# A minibinder interface with the putative ribonuclease YokI

Target, putative ribonuclease YokI from Gammaproteobacteria: MPEAACYLSPDPLGLAGGVNPYSYVHNPANWVDPLGLTGCPVKEFDIVPYRPTTSPLENHHGVLDIWMAKNVPEYGGKYPKNSPTIALSKDAHDATKSTYRDWLREKTGKPVGGKIDWNNISNREMHKLTEKMFDSANVPQVNRGAYYRALNQYLYSGSFDPVKF

Starting binder: KKELIRRLKEFFKRLLSKERGEPVSKEDFKEMVKGLEKIFGRSFSSSELSEFRSIFNVIDDDGKGLSDSMYGFFLMVMFRALFRIAKRL

Structure prediction before any mutation:
């Protein structure tokens, strides 16, 4: 019945106003369906695992992958395939890259080739950059919240065992 | 120690299951710290409390509380600090 849920007839509720009756799909916070086998396609701003790629949308690491790899041991090194990402159109993803490159130039004082010591980028600075990239991609606040919740769930509610370490 | 980690994970699940419509205030933060003291079974030291306040205050740099995105980052940093403390036991 997942495909039936995606068929939703026009909502007579013009009363509901802003609800799009043709877009009932996964709860954006529902991280646990990484295969997309419910018959509903990945939509812009859905939170999905980095890999495998299951749609033509591009999977953007909201918090920069290199910063997480360097500062957060629970993350699992560079580009963990199960790390949460947000699905963006190509144009939105390109905008985040442009924002990142502007930030890099400001941070290093160099037009090209600047090097970042990622261990010295504070949590606050990384949060600001994360949000600037989301702004440039027009990511709605509800999807940003879902992304951060998925990231924290990935880090701290899986098979990680802090007692061992 | 294993029970402490289990309780922390359950506490995090509750914090992560809620969407927020309003900023997380300093009073909300203080209530969270009280809940954590109950989970740890002790009061936090002045050094531990100072660390927690520093995490909150640096992220809440305008004093208006933490928006949902700020809260998400705050939880990431806070959880790491709490797990480090729990590992010392």
């Amino acid at each position: 019945m997942p495909e039936a849920a995606c068929y939703l007839s026009p909502d007579p509720l013009g009363l509901a106003g802003g609800v799009n009756p043709y877009s009932y799909v996964h709860n954006p916070a529902n991280w646990v369906d990484p295969l997309g086998l419910t018959g509903c396609p990945v939509k812009e701003f859905d939170i999905v695992p980095y890999r495998p790629t299951t749609s033509p949308l591009e999977n953007h690491h909201g918090v920069l992958d290199i910063w997480m790899a360097k500062n957060v041991p629970e993350y699992g090194g560079k580009y963990p395939k199960n790390s949460p990402t947000i699905a963006l159109s190509k144009d939105a993803h390109d905008a985040t890259k442009s924002t990142y490159r502007d930030w890099l130039r400001e941070k290093t004082g160099k037009p090209v080739g600047g090097k970042i010591d990622w261990n010295n980028i504070s949590n606050r600075e990384m949060h600001k950059l994360t949000e600037k990239m989301f702004d440039s991609a027009n990511v709605p606040q509800v999807n940003r919240g879902a992304y951060y919740r998925a990231l924290n769930q990935y880090l701290y509610s899986g098979s990680f065992d802090p007692v061992k370490f | 120690k294993k029970e402490l980690i289990r309780r922390l994970k359950e506490f995090f699940k509750r914090l992560l299951s809620k969407e927020r419509g309003e900023p997380v205030s300093k009073e909300d933060f203080k209530e969270m710290v009280k809940g954590l003291e109950k989970i740890f079974g002790r009061s936090f030291s002045s050094s531990e409390l100072s660390e927690f306040r520093s995490i909150f205050n640096v992220i809440d740099d305008d004093g208006k509380g933490l928006s949902d995105s700020m809260y998400g980052f705050f939880l990431m940093v806070m959880f790491r600090a709490l797990f480090r403390i729990a590992k010392r036991l």

All structures and outcomes here are computed predictions, not experimental measurements.

## Contacts around target Asn123 and Tyr156

Round 1 makes the substitution V58E in binder helix 3, where Val58 rests against target Arg124. It would seem that V58E leaves predicted affinity much higher. Glu58 hydrogen-bonds to both the side chain and backbone of target Asn123, and the backbone of binder Ile59 now bonds to Arg124. In this setting, a carboxylate probably helps by engaging polar groups that valine cannot. This variant becomes the current lead.

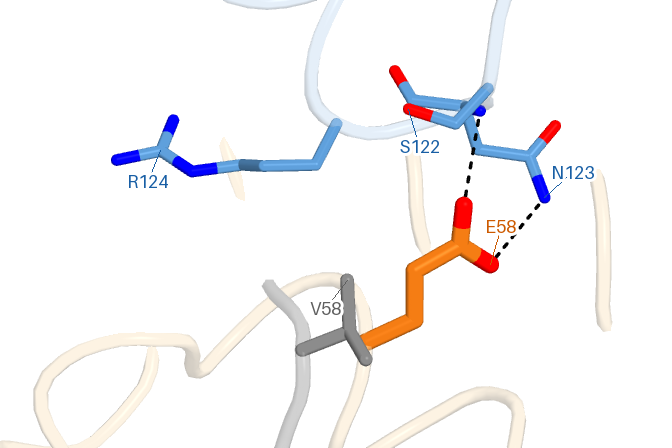
V58E beside target Ser122, Asn123 and Arg124, with the old side chain gray, the new one orange and target residues blue. In every panel, a dashed line is a polar contact in that particular model; the text follows the consensus of the predictions, so the two can differ.

Round 2 combines L16N, I59L and S69T. Leu16 in helix 1 touches target Arg149, Asn152 and Tyr156, while Ile59 has its backbone bond to Arg124. Ser69 in helix 4 hydrogen-bonds to target His127 and touches Glu131 and Tyr148. Under these substitutions, modelled affinity moves upward. Asn16 adds hydrogen bonds to Asn152 and the Arg149 backbone, Leu59 meets His127, and Thr69 extends its contacts to target Arg144. Better polar pairing may contribute, but the credit cannot be divided. All three are carried forward.

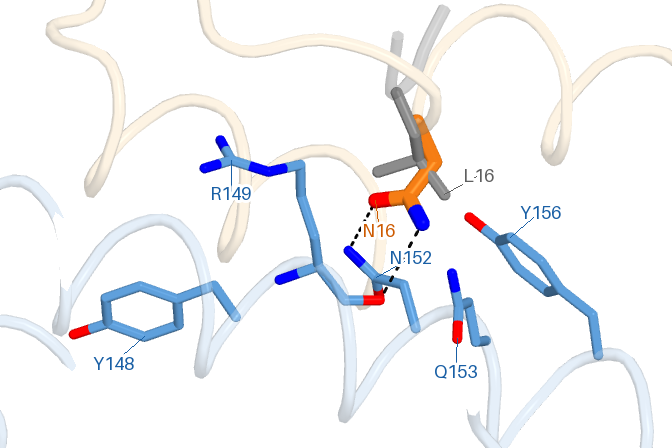
L16N among target Arg149, Asn152 and Tyr156.

Round 3 tests K13I in helix 1, where Lys13 lies against target Tyr156. In the computational screen, K13I is predicted to leave binding essentially unchanged. Ile13 touches the same ring, suggesting that this contact needs no charge. The current lead keeps Lys13.

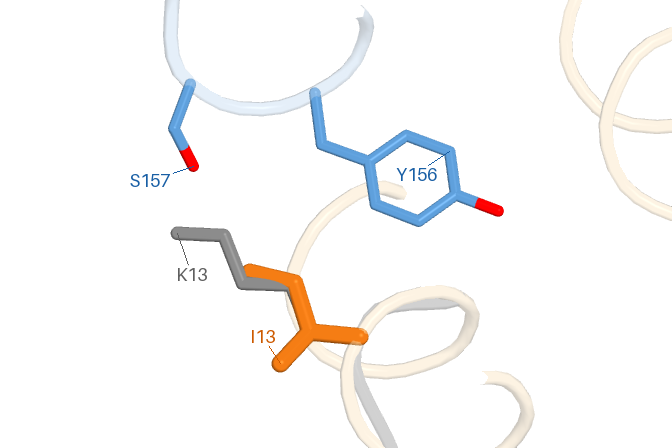
K13I next to target Tyr156 and Ser157.

## Helix 4 and its flanking contacts

Round 4 introduces F79V in helix 4, where Phe79 also contacts target Tyr156. The prediction suggests that F79V leaves affinity lower. Val79 touches target Tyr156 and Phe160, but binder Lys9 loses its hydrogen bond to the Tyr156 backbone and Lys13 loses its contact. The smaller side chain may change how helices 1 and 4 sit on the target. Phe79 stays.

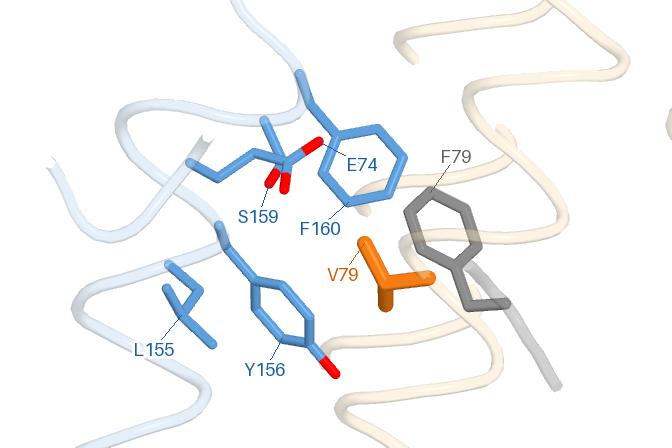
F79V with target Glu74, Leu155, Tyr156 and Phe160.

Round 5 changes binder loops with K18D, E19I and D61A. Lys18 and Glu19 only graze target Arg149, with Glu19 also near Val142, whereas Asp61 forms a salt bridge with target Arg124. Under this combination, computed affinity hardly moves. Asp18 has no stable contact, Ile19 remains marginal, and Ala61 touches Arg124 without the bridge. These loop charges appear dispensable, and the current lead stands.

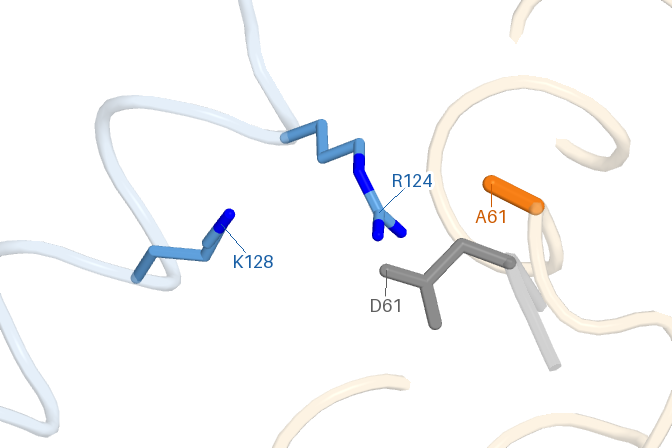
D61A near target Arg124 and Lys128.

Round 6 makes F73N in helix 4, where Phe73 nestles among target Val63, Trp67, Asn123, Met126, His127 and Tyr148. The screen predicts that F73N weakens binding. Asn73 reaches only His127, and binder Glu58 loses its hydrogen bonds to target Ser122 and Asn123. A small amide probably cannot fill this largely nonpolar pocket. Phe73 is retained.

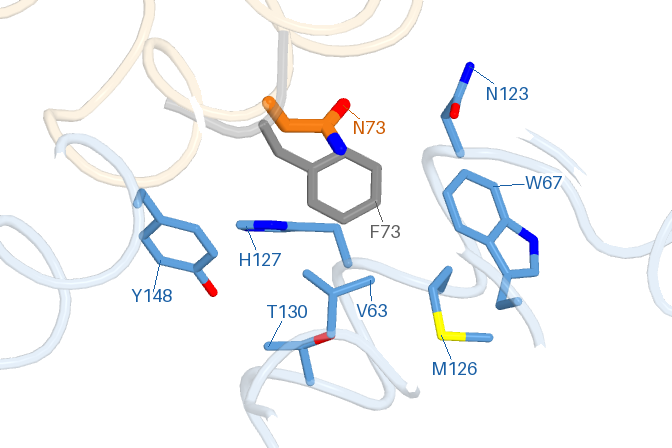
F73N surrounded by target Val63, Trp67, Met126, His127 and Tyr148.

Round 7 tries G72D at the adjacent glycine, whose backbone hydrogen-bonds to target Asn152. It would seem that G72D leaves predicted affinity about where it was. Asp72 keeps that bond, touches target Tyr148 and forms a salt bridge with Arg149. However, binder Asp68 loses its own bridge to Arg149, and binder Met76 its backbone bond to Asn152, so gains and losses may cancel. Gly72 remains.

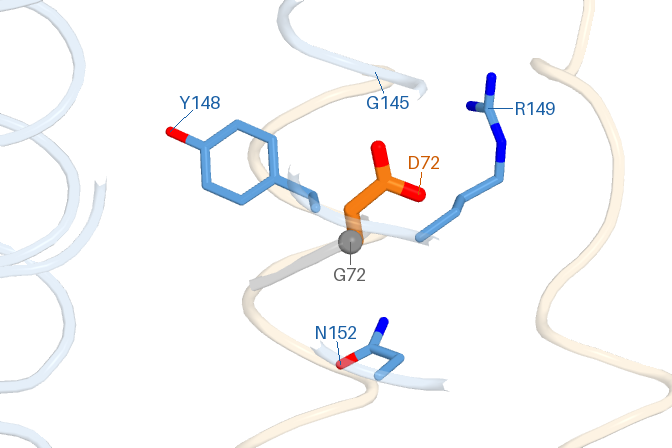
G72D facing target Tyr148, Arg149 and Asn152.

Round 8 combines F12W in helix 1 with G72K and L75V in helix 4. Phe12 contacts target Tyr156, Gly72 bonds to Asn152, and Leu75 brushes both. Under these substitutions, expected affinity moves downward. Trp12 spreads across the target from Asn152 to Phe160, while Val75 stays peripheral. Lys72 lies close to the like charge of target Arg149. Repulsion there or crowding by tryptophan could be responsible, but neither is tested alone. None is kept.

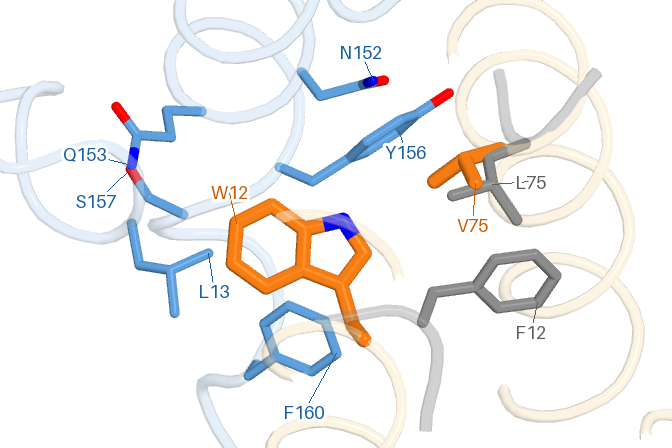
F12W and L75V with target Asn152, Gln153, Tyr156 and Phe160.

Round 9 applies D68W, T69Y and F79L along helix 4. Asp68 pairs with target Arg149, Thr69 hydrogen-bonds to target His127, and Phe79 leans on Tyr156. The set is predicted to weaken binding greatly. Trp68 lies over target Val142, Gly145 and Arg149, Tyr69 touches only target Gln141, and Leu79 scarcely reaches target Leu155. Losing polar contacts and aromatic packing together plausibly explains the drop. The current lead is unchanged.

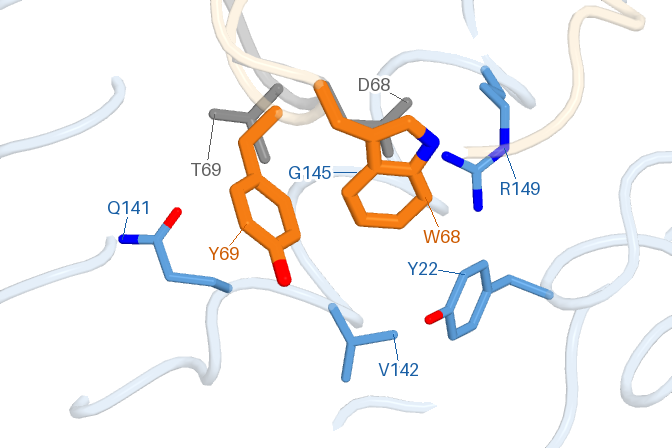
T69Y and D68W near target Gln141, Val142 and Arg149, with the old binder laid onto the new pose.

Round 10 tests N16D in helix 1, where Asn16 hydrogen-bonds to target Asn152 and the Arg149 backbone. By prediction, N16D leaves affinity lower. Asp16 bonds to Asn152 and Tyr156 but no longer to that backbone. A likely reason is that asparagine's side chain can donate a hydrogen bond to a carbonyl, which charged aspartate cannot. Asn16 stays.

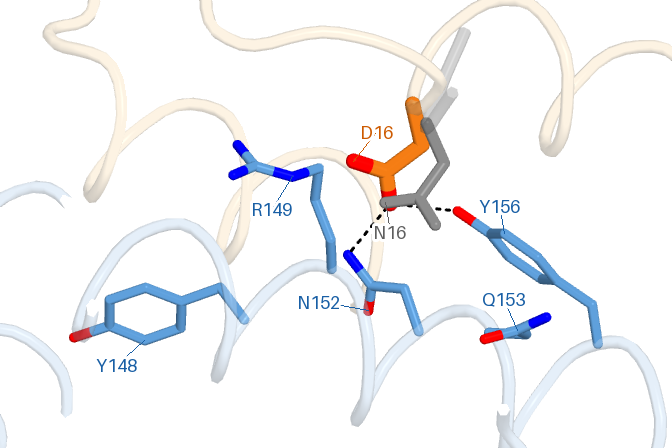
N16D beside target Arg149, Asn152 and Tyr156.

Round 11 brings together F73Y, V77Q and F79W in helix 4. Phe73 occupies its pocket, Val77 touches target Asn123, and Phe79 meets Tyr156. Under this trio, modelled affinity falls. Tyr73 lacks the contact with target Trp67, while Trp79 still touches Tyr156. Gln77 hydrogen-bonds to Asn123 as binder Glu58 loses its bond to that side chain. Competition for Asn123 or a poorer fit of the larger rings may be at work. All three are set aside.

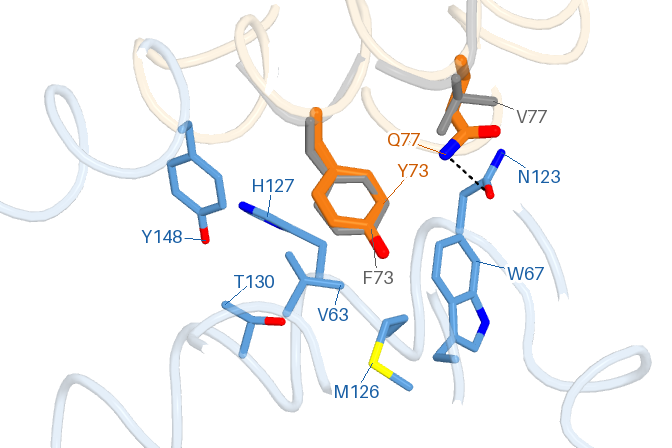
F73Y and V77Q with target Trp67, Asn123, Met126 and His127.

## The target's Glu74 edge and the wider rim

Round 12 makes F83M in helix 4, where Phe83 lies against target Glu74. In the computational screen, F83M is predicted to strengthen binding. Met83 keeps the same partner, but binder Phe79 gains contacts with target Glu74 and Leu155, and binder Arg80 with target Pro73. Flexible methionine may let its neighbours settle closer than the rigid ring does. F83M joins the current lead.

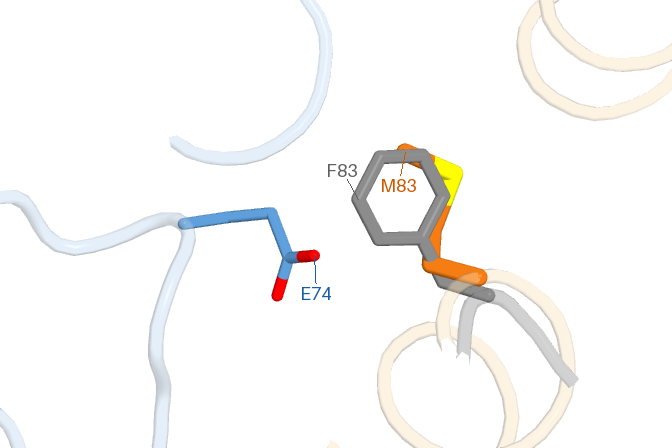
F83M against target Glu74.

Round 13 tries V77Y at the helix 4 valine touching target Asn123. It would seem that V77Y leaves computed affinity lower. Tyr77 reaches target Trp67 and bonds to the Asn123 backbone, but binder Glu58 loses its bond there and binder Lys9 parts from Tyr156. Like glutamine earlier, a longer side chain may displace existing interactions. Val77 is kept.

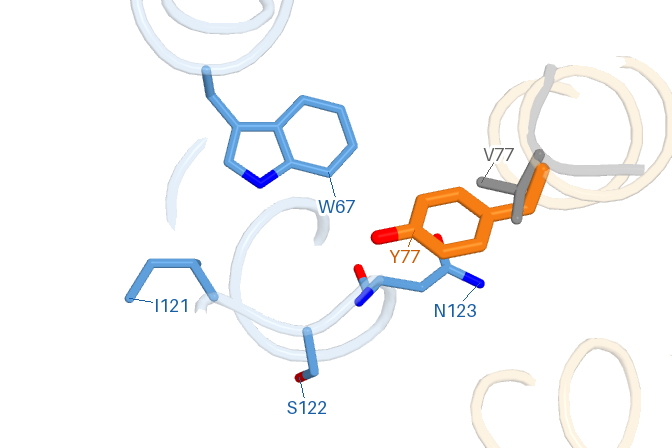
V77Y near target Trp67, Ser122 and Asn123.

Round 14 combines E58V, L59I and D61A in helix 3 and the following loop. Glu58 hydrogen-bonds along target Ser122, Asn123 and Arg124, Leu59 now only skims the target, and Asp61 pairs with Arg124. Under these substitutions, predicted affinity does not appreciably move. Val58 rests on Arg124, and Ile59 and Ala61 make only glancing contact. The contacts do not explain why undoing V58E costs so little, though its value may depend on the surrounding sequence. The current lead stands.

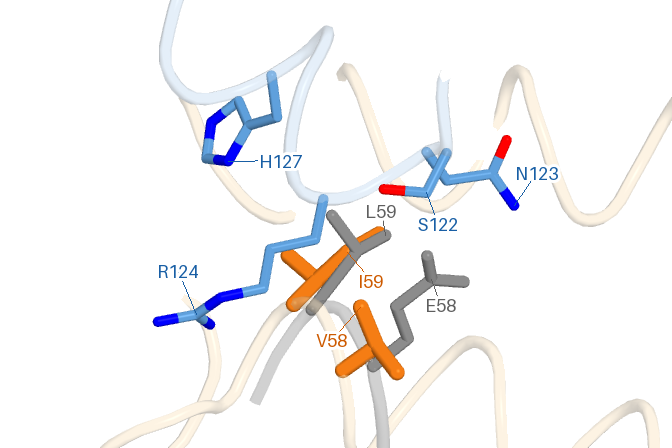
E58V and L59I with target Ser122, Asn123, Arg124 and His127.

Round 15 introduces E19H, L59A and F79L. Glu19 and Leu59 make marginal contacts, whereas Phe79 now sits against target Glu74, Leu155 and Tyr156. The screen predicts much weaker binding. His19 and Ala59 have no lasting target contact, and Leu79 retains only Tyr156. Given the result for F79V, the missing ring is a likely contributor, although this round does not isolate it. None is carried forward.

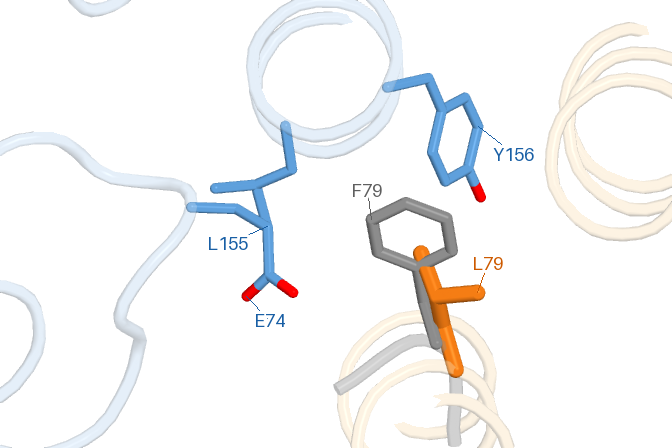
F79L among target Glu74, Leu155 and Tyr156.

## Side chains facing target Tyr156

Round 16 tests F12M in helix 1, where Phe12 touches target Tyr156. F12M appears to leave modelled affinity about where it was. Met12 preserves the contact, so a nonpolar chain of similar size seems sufficient. The current lead keeps Phe12.

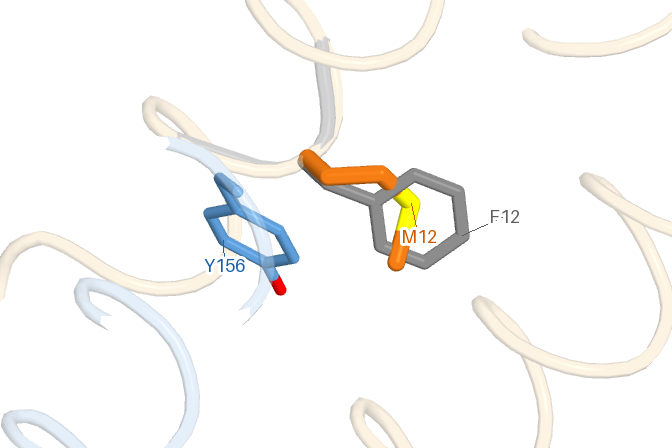
F12M beside target Tyr156.

Round 17 makes F79D, replacing the helix 4 ring that contacts target Glu74, Leu155 and Tyr156. Under F79D, predicted affinity moves sharply downward. Asp79 touches only Tyr156, and binder Lys9 loses its hold on that residue. A short carboxylate probably sacrifices nonpolar packing while placing negative charge near Glu74. Phe79 stays.

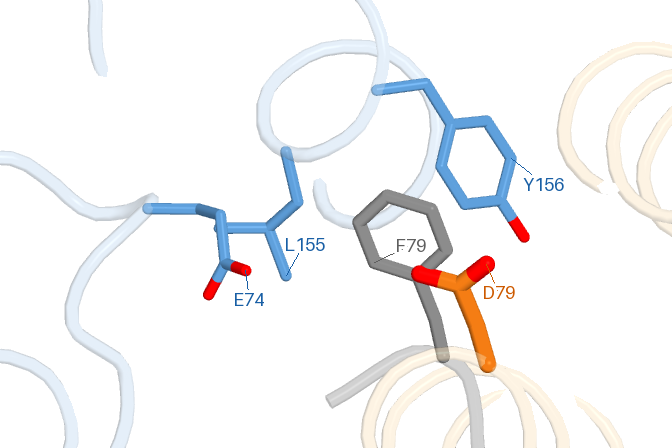
F79D with target Glu74, Leu155 and Tyr156.

## What the target wants from a binder

The best design of the series comes from round 12. It carries L16N, V58E, I59L, S69T and F83M, has a confidently modelled interface, and is predicted to bind far better than the start.

Its sequence: KKELIRRLKEFFKRLNSKERGEPVSKEDFKEMVKGLEKIFGRSFSSSELSEFRSIFNELDDDGKGLSDTMYGFFLMVMFRALMRIAKRL

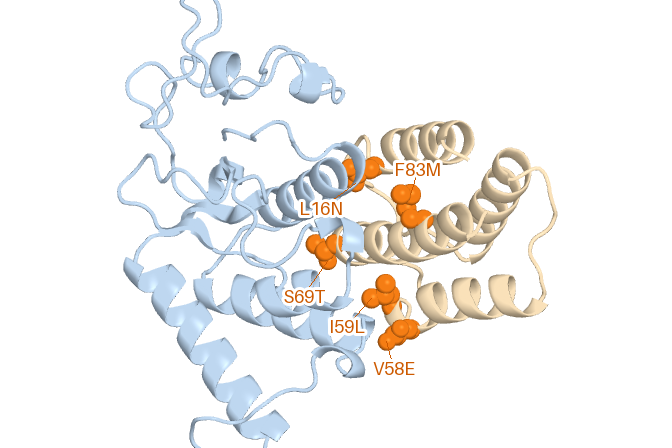
The whole final complex, with the target pale blue, the binder pale orange and side chains that differ from the start as orange spheres.

The predictions favor a nonpolar core on binder helix 4. Phe73 fills the pocket lined by target Val63, Trp67 and Met126, and Phe79 covers target Glu74, Leu155 and Tyr156. Binder Met76 also lies in this core, though it is never varied. Compact valine is preferred at position 77, and methionine over phenylalanine at 83.

Around that core, they favor well-matched polar groups. Binder Asn16 outperforms aspartate, probably by donating a hydrogen bond, and Thr69 bonds to target His127, although its own contribution is not isolated. Binder Glu58 gives a large early gain beside target Asn123 but is replaceable in a later combination. Binder positions 12 and 13 and the loop residues 18, 19 and 61 tolerate some change.

The predictions argue against small or polar residues at binder positions 73 and 79, and against long side chains at 77. Less certainly, since the evidence comes from combinations, they disfavor larger rings at 73 and 79, bulky aromatics at 68 and 69, and positive charge facing target Arg149. A new contact tends to bring no predicted benefit when it displaces an existing one.